# Tuning an antibody against a MoaD/ThiS family protein

The target is a MoaD/ThiS family protein from a Peptococcaceae bacterium. The site spans a strand surface around Val53, Leu55 and Ile76, nearby helices, and the flexible tail ending in Val80, Gly81 and Gly82.

Target sequence: MKIQVYFVCQEVVGDMKDGIYEVAEGSTIRDLFSVCEKENNIFIKDEYRRWLVFLADGKQAQWDTVLHKVNTVHIIRAAVGG

Starting antibody Fv: VH: QVQLVQSGAEVKKPGASVKVSCRASGYTFTRHFLHWVRQAPGQGLEWMGWSFPGSGSTNYTQKFQGRVTLTTDTSINTAYMELSRLRPDDTAVYYCAREIESLFGKIEDNPWGQGTLVTVSS VL: QSVLTQPPSASGSPGQSVTISCTGTSNDDGGLDSVSWYQHHPGKAPKLMIYEVSKRLSGVPDRFSGSKSGNTASLTVSGLQAEDEADYYCNSTSNGVNWVFGGGTKLTVL

Here is the predicted structure of the unmutated complex.
Amino acid sequence: MKIQVYFVCQEVVGDMKDGIYEVAEGSTIRDLFSVCEKENNIFIKDEYRRWLVFLADGKQAQWDTVLHKVNTVHIIRAAVGG
Amino acid sequence: QVQLVQSGAEVKKPGASVKVSCRASGYTFTRHFLHWVRQAPGQGLEWMGWSFPGSGSTNYTQKFQGRVTLTTDTSINTAYMELSRLRPDDTAVYYCAREIESLFGKIEDNPWGQGTLVTVSS
Amino acid sequence: QSVLTQPPSASGSPGQSVTISCTGTSNDDGGLDSVSWYQHHPGKAPKLMIYEVSKRLSGVPDRFSGSKSGNTASLTVSGLQAEDEADYYCNSTSNGVNWVFGGGTKLTVL
């Protein structure tokens, strides 16, 4: 499946590029993020994972959310706390 | 300087709708979550939901699902909260508030609007 | 985590210390690690005082301190002054972005 990804988290992911990423059917957000890391050659330490919020076709998703018929993912840096 | 400026006080009858505006300045409007919070007289702060202007996405608490609509107009850096089928217990001060901006644990800002009083009475 | 419980009131005399608790059920590793404390004077917008459990916002006096033990966060106000009389709210996040507020604590300076 092909997914358009937008990065709104440059403080965390640096120069990861917006674009279309390809993952297998039934992949999770975690699987998609791993593909993004590999294609950009940028690998994020586990301690920074709490800084990321995922919106899958406008709905909040978690690391283990399965991407079913999802076209677009926004990866956003969120503040800790509120 | 980061600012959130809200529209003025409103008086409504039960069954009507209200639309409160929140104009943002001093930051990149599309890069931050914006929250809506209300406080009824003698009550605590009640979170209603968020919008993300960069995607147009929203999330509401179950209590407000079906009555609240959060929208944004990114051309004028303005967010809107619309609450329908108003009841007297919707009388409250309504706030817009931006998420805490944090750079790896260092906070710079957490702006709140000045509040908008909405009074619902016959 | 869906509920944060605070005592409805607290009081102290000038110069004393008061501690306000915020207790939640933690089903989420990030819930209490993201606790913030707001000061709210009537007629003004809430003011952020403490974020990430114990970190003070710039300009907040060091007599305001935050801590956590288990599923209870605490705000301690030492050296009480008349201007500290306000409502205090704890806040945390759920799923990294959704907000949860405590019921609030009215602090009275005697």

Numbering is sequential along each chain. Every structure and outcome here comes from computer prediction, with no binding experiment behind it. Each variant is compared with the reference, the best design so far.

1. Would heavy-chain I100A with F104I bind more weakly than the starting design, or more strongly? More weakly, the prediction says. Ile100 rests on the target's Gly81 and Gly82, and Phe104 on its Glu11 and Tyr48. Both smaller replacements only graze the target, so lost packing is a plausible cause.

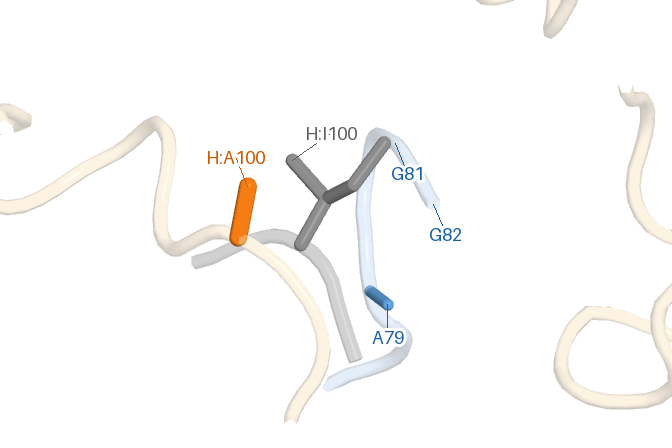
Heavy-chain I100A near the target's Ala79, Gly81 and Gly82, with the old side chain gray, the new one orange and target residues blue. Each close-up shows one of several predicted models, with close polar atoms joined by dashes; the text counts only contacts that most of the models share.

2. How does heavy-chain G105D with light-chain V97I compare in predicted affinity? It falls far short. Position 105 has no steady target contact either way, while Ile97 keeps the target's Val53 and adds Gln60. Heavy-chain Ser57 loses its hydrogen bond to the target's Gly58 backbone, but these contacts hardly explain so large a drop.

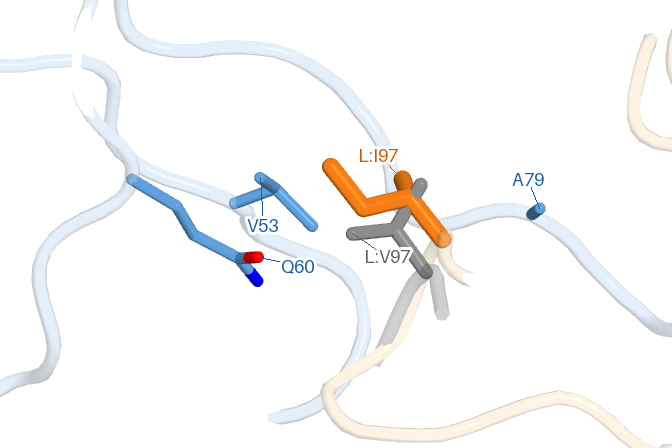
Light-chain V97I beside the target's Val53, Gln60 and Ala79.

3. In what direction, if any, would heavy-chain E101D with light-chain N95Y move binding? Downward, as modelled. Asp101 gains a salt bridge to the target's Arg77, but Tyr95 loses the backbone hydrogen bond Asn95 makes to its Gln60. Hydrogen bonds to the target's Gly58 and Gly82 also go, perhaps outweighing the new charge pair.

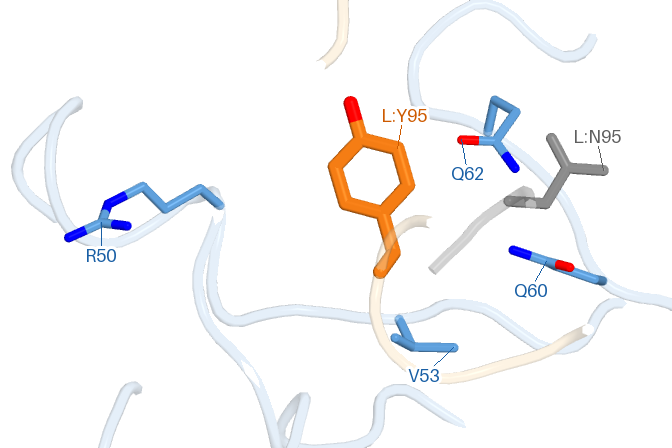
Light-chain N95Y near the target's Gln60 and Gln62, with the old binder laid onto the new pose.

4. Does heavy-chain W50F with S55Y improve predicted affinity? No, it drops sharply. In the reference, Trp50 lies against the target's Leu55 and Ser55 against its His74. The variant has no reliable pose, so whether shrinking one side chain or enlarging the other does the damage is unclear.

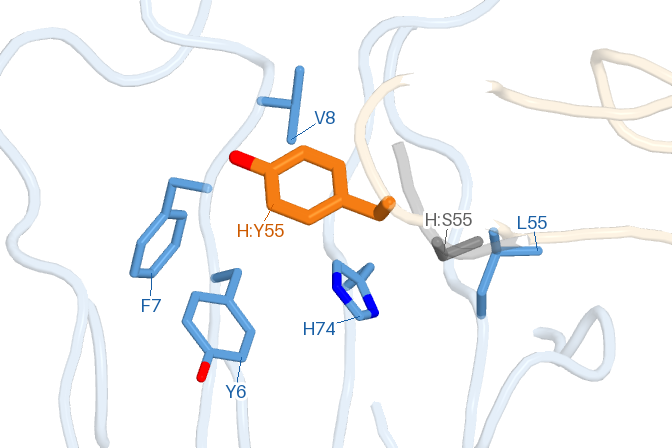
Heavy-chain S55Y near the target's Val8, Leu55 and His74.

5. Would heavy-chain F104V with light-chain N91R bind more weakly or more strongly? Much more weakly, by the prediction. Val104 keeps the target's Glu11 but loses Tyr48, and Arg91 gives up Asn91's hydrogen bond to the Gly82 backbone. The pose shifts, and light-chain Tyr38 and Thr93 release the tail. Arginine may be too long for the space around its tip.

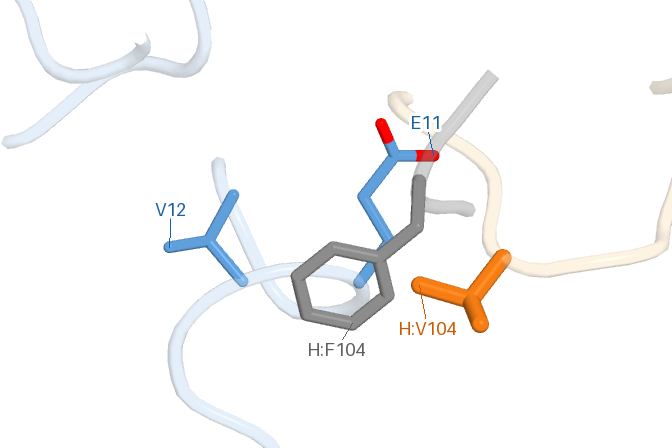
Heavy-chain F104V near the target's Glu11 and Val12, with the old binder laid onto the new pose.

6. How does heavy-chain F33Y with light-chain E52W compare? Its computed affinity is far below the reference's. Phe33 covers the target's Val53 and Ile76, and Glu52 touches its Val80. An added hydroxyl or a bulky indole could disturb these contacts, but no trustworthy pose emerges to show it.

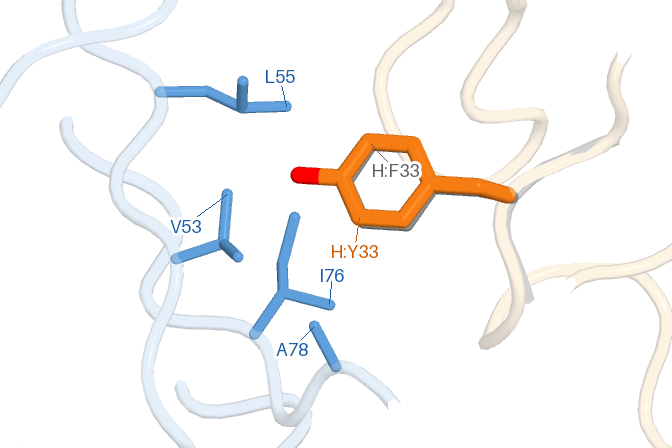
Heavy-chain F33Y near the target's Val53, Leu55 and Ile76, with the variant laid onto the earlier pose.

7. Which way would heavy-chain E99P with light-chain T93V move binding? Upward, as predicted, and this variant becomes the reference. Pro99 settles against the target's Ala79, which Glu99 only brushes, and Val93 keeps Thr93's contact with Gly81. Although heavy-chain Ile100 loses Gly82, two less polar side chains may suit the nonpolar side chains of the tail.

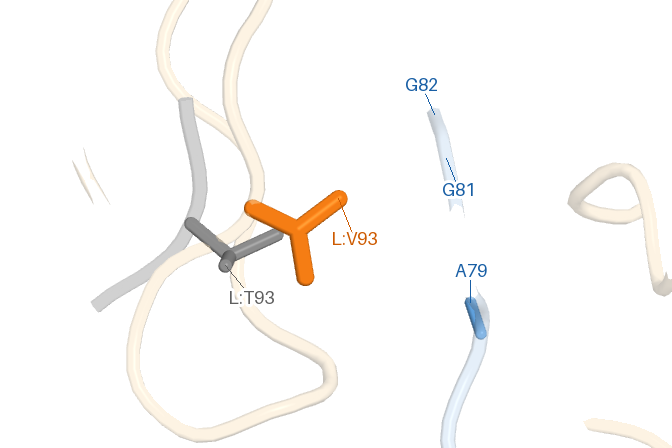
Light-chain T93V beside the target's Ala79, Gly81 and Gly82.

8. Does heavy-chain F33R with I100A improve affinity? No, a large drop is predicted, with no dependable pose. The reference sets Phe33 on the target's Ile76 and Ile100 on its Gly81. Putting a charge on a greasy patch while trimming a tail contact could cost at both places.

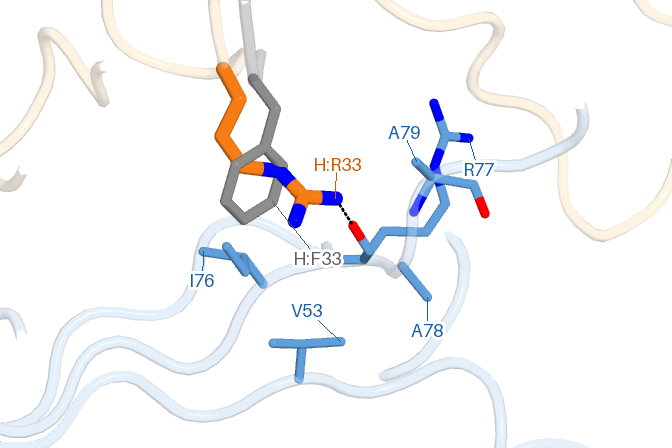
Heavy-chain F33R near the target's Val53, Ile76 and Arg77.

9. Would heavy-chain P99F with I100L bind more weakly or more strongly? Far more weakly, the model suggests. Pro99 and Ile100 meet the target's Ala79 and Gly81 in the reference, but the variant cannot be placed with confidence. Phenylalanine may crowd the tail, whereas leucine is a milder change.

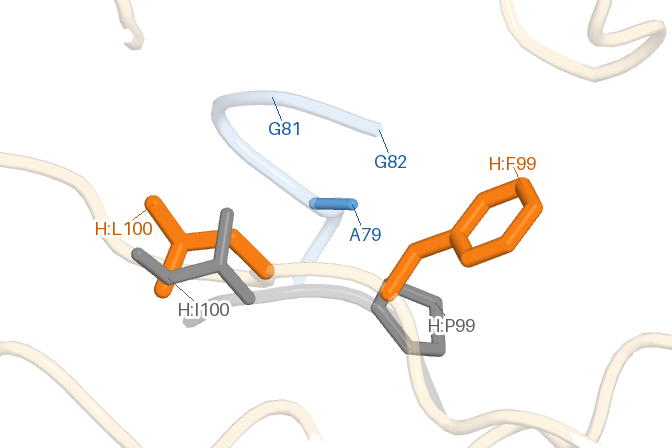
Heavy-chain P99F and I100L near the target's Ala79, Gly81 and Gly82, with the variant laid onto the earlier pose.

10. How does light-chain S34E with N91M compare in predicted affinity? It closely matches the reference, which stays. The longer Glu34 and Met91 turn glancing contacts into packing on the target's Val80 and Gly82. However, light-chain Tyr38 loses its hydrogen bond to Gly82 and Val93 leaves Gly81, so gains and losses may cancel.

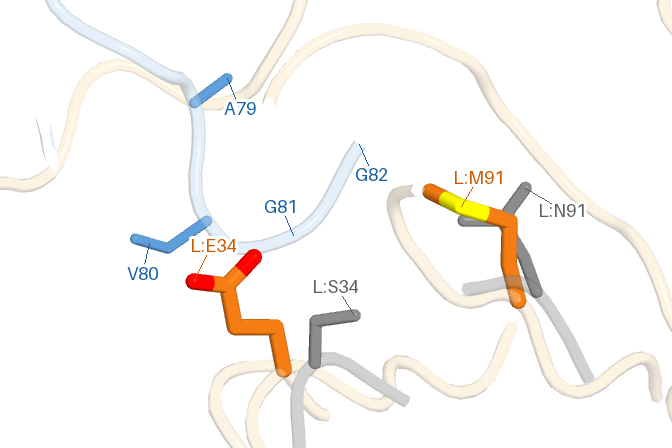
Light-chain S34E and N91M along the target's Ala79 to Gly82.

11. In what direction would heavy-chain I100L with L103P move binding? Upward, in the model, making this the new reference. Where Ile100 only rests on the target's Gly81, Leu100 packs against Val80 and bonds backbone to backbone with both. Pro103 keeps Val80 but gives up Leu103's contacts with Trp51 and Arg77. The backbone pairing may drive the gain, and variant 9's loss now points more toward Phe99.

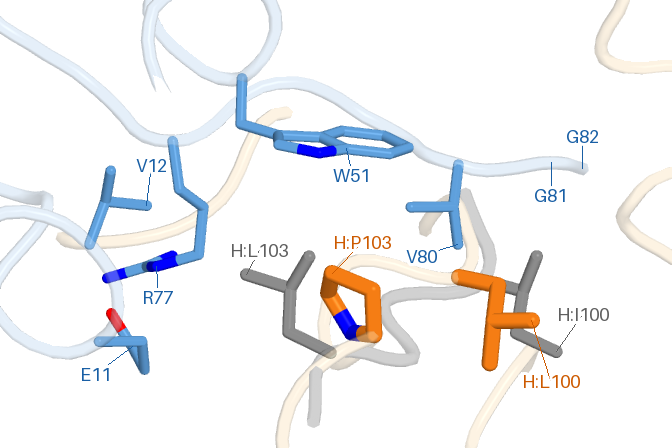
Heavy-chain I100L and L103P near the target's Trp51, Arg77, Val80 and Gly81.

12. Does heavy-chain F33Y with S57M improve predicted affinity? No, it falls steeply. Tyr33 keeps the target's Ile76, extends along Arg77 to Ala79 and hydrogen-bonds to the Arg77 backbone. Met57 trades Ser57's bond to Gly58 for packing on Leu55 and His74, while heavy-chain Arg31 and Ser55 lose their packing on Val8 and His74. The added bulk may displace its neighbors.

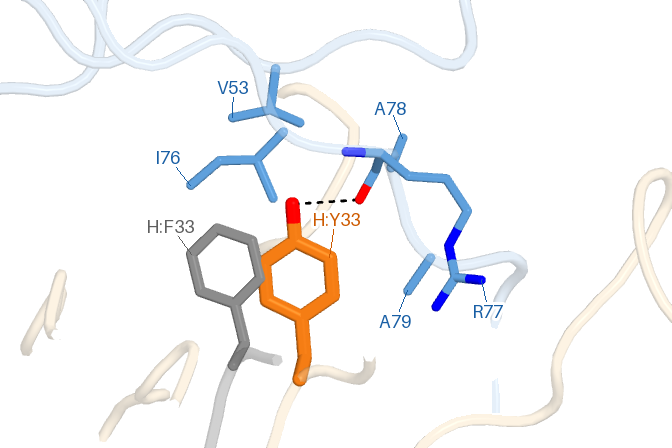
Heavy-chain F33Y beside the target's Val53 and Ile76 to Ala79.

13. Would heavy-chain F33Y with F52G bind more weakly or more strongly? Much more weakly, as computed, and without a credible pose. In the reference, Phe52 spans the target's Val8, Leu55 and Ile76, sharing the last with Phe33. Glycine removes that ring entirely, probably uncovering the hydrophobic patch, though Tyr33 may also contribute.

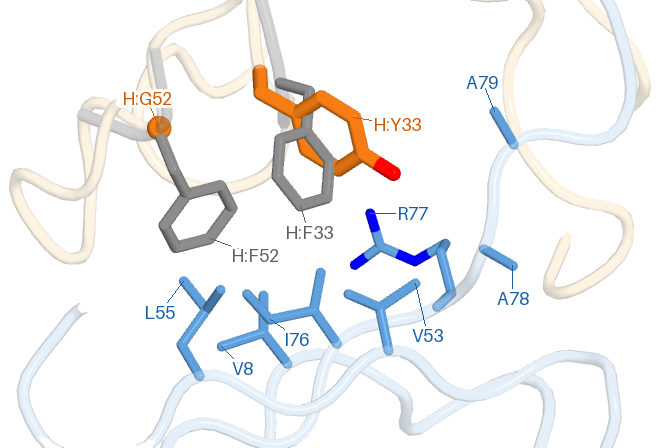
Heavy-chain F33Y and F52G near the target's Val8, Leu55 and Ile76, with the variant laid onto the earlier pose.

14. How does heavy-chain P103L with light-chain N95Y compare? Predicted affinity is about level, so the reference stays. The restored Leu103 touches the target's Glu11 and Arg77 in place of Val80, and Tyr95 swaps a backbone bond to Gln60 for packing on Gln62. This hints that Leu100 matters more than Pro103 in variant 11, though the second substitution clouds the comparison.

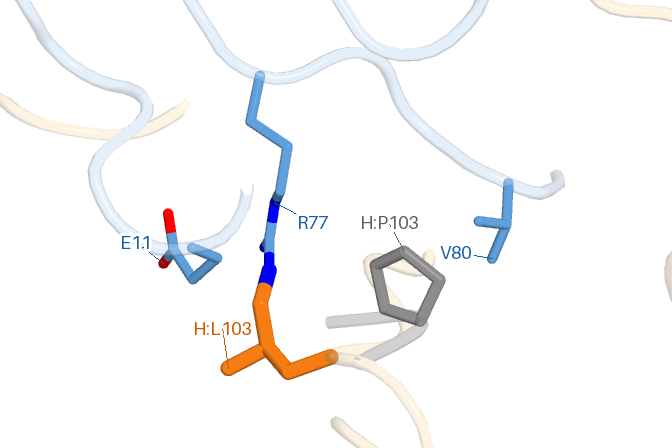
Heavy-chain P103L near the target's Glu11, Arg77 and Val80.

15. Which way would heavy-chain S57G with F104P move binding? Upward, by the prediction, and the reference now carries both. Gly57 loses the hydrogen bond to the target's Gly58, and Pro104 abandons Phe104's contacts with Glu11, Val12, Tyr48 and Trp51. Yet heavy-chain Phe33 and Trp50 regain the target's Val53 and Leu55, and Ser102 bonds backbone to backbone with its Ala78. The benefit seems indirect, perhaps from better seated loops.

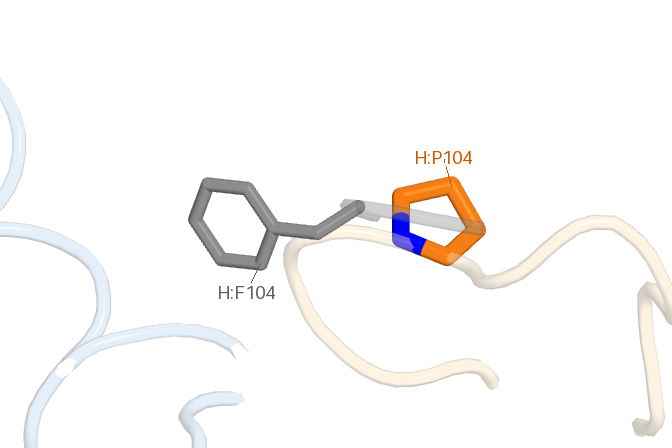
Heavy-chain F104P, with the old binder laid onto the new pose and no target residue close enough to draw.

16. Does heavy-chain F33R with G57V improve affinity? No, the computed loss is large. Arg33 hydrogen-bonds to the target's Arg77 backbone but gives up Val53 and Ile76, while Val57 moves from grazing Gly58 to touching His74. Heavy-chain Arg31 trades its Val8 packing and Gln10 hydrogen bond for other contacts. The new polar bonds apparently cannot replace the hydrophobic packing.

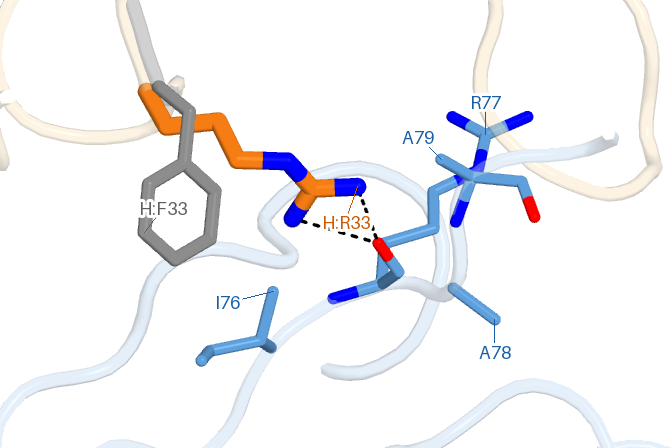
Heavy-chain F33R near the target's Ile76 to Ala79, with the old binder laid onto the new pose.

17. Would heavy-chain R31K with light-chain V93L bind more weakly or more strongly? Probably neither; the predictions are roughly equal, and the reference stays. Lys31 keeps the target's Val8 but loses the hydrogen bond to Gln10, while Leu93 reaches Val80 as well as Ala79. Both keep the original chemical character, which may explain the tolerance.

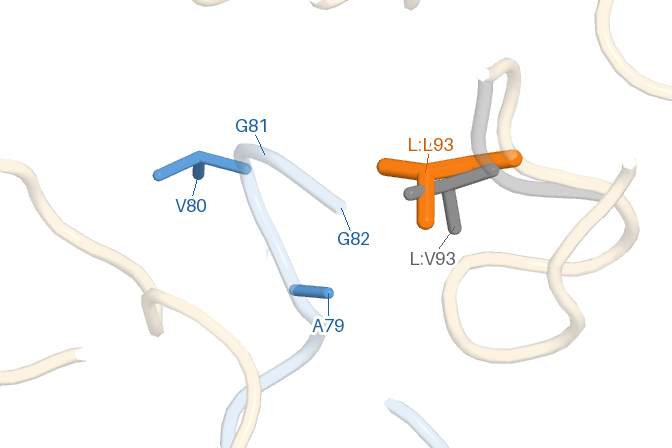
Light-chain V93L along the target's Ala79 to Gly82.

18. How does heavy-chain S102R with light-chain S36G compare in predicted affinity? It about matches the reference and does not replace it. Arg102 keeps the backbone bond to the target's Ala78, but loses Ser102's hydrogen bond to Trp51 and approaches the like-charged Arg50. Gly36 loses a bond to Gly81, while light-chain Ser34 gains one there, perhaps compensating.

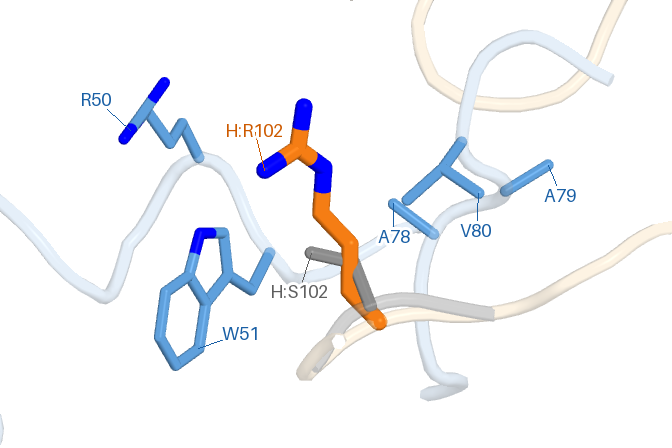
Heavy-chain S102R near the target's Arg50, Trp51, Ala78 and Val80.

The best design is variant 15, predicted to bind far better than the start, with a confidently modelled interface. It carries heavy-chain S57G, E99P, I100L, L103P and F104P, plus light-chain T93V.

Final sequence: VH: QVQLVQSGAEVKKPGASVKVSCRASGYTFTRHFLHWVRQAPGQGLEWMGWSFPGSGGTNYTQKFQGRVTLTTDTSINTAYMELSRLRPDDTAVYYCARPLESPPGKIEDNPWGQGTLVTVSS VL: QSVLTQPPSASGSPGQSVTISCTGTSNDDGGLDSVSWYQHHPGKAPKLMIYEVSKRLSGVPDRFSGSKSGNTASLTVSGLQAEDEADYYCNSVSNGVNWVFGGGTKLTVL

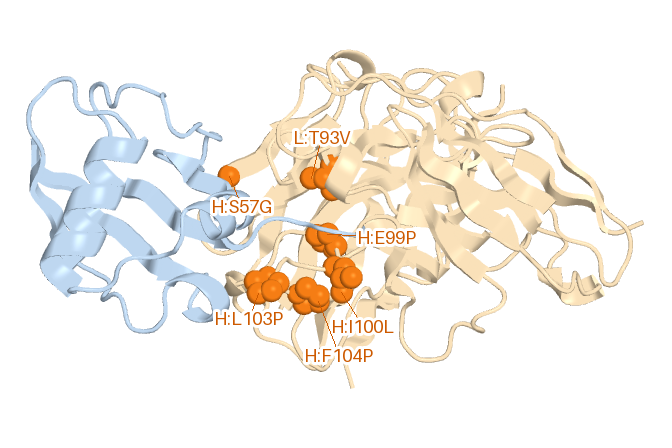
The final complex, with the target pale blue, the binder pale orange and side chains that differ from the start as orange spheres.

What does this target want? The predictions favor aromatic cover for its Val8, Val53, Leu55 and Ile76, supplied by heavy-chain Phe33, Trp50 and Phe52. Along its tail they favor modest nonpolar side chains, namely heavy-chain Pro99 and Leu100 and light-chain Val93, with backbone hydrogen bonds from heavy-chain positions 100 and 102. Light-chain Tyr38 and Trp99 enclose the tip, while heavy-chain Glu101 pairs with the target's Arg77 and Arg31 bonds to its Gln10. Heavy-chain positions 57 and 104 do well as glycine and proline, with little direct contact.

The predictions argue against tyrosine or arginine at heavy-chain 33, removing the ring at heavy-chain 52, bulk at heavy-chain 55, 57 or 99, and arginine at light-chain 91. All these substitutions come in pairs, so each individual verdict remains an inference.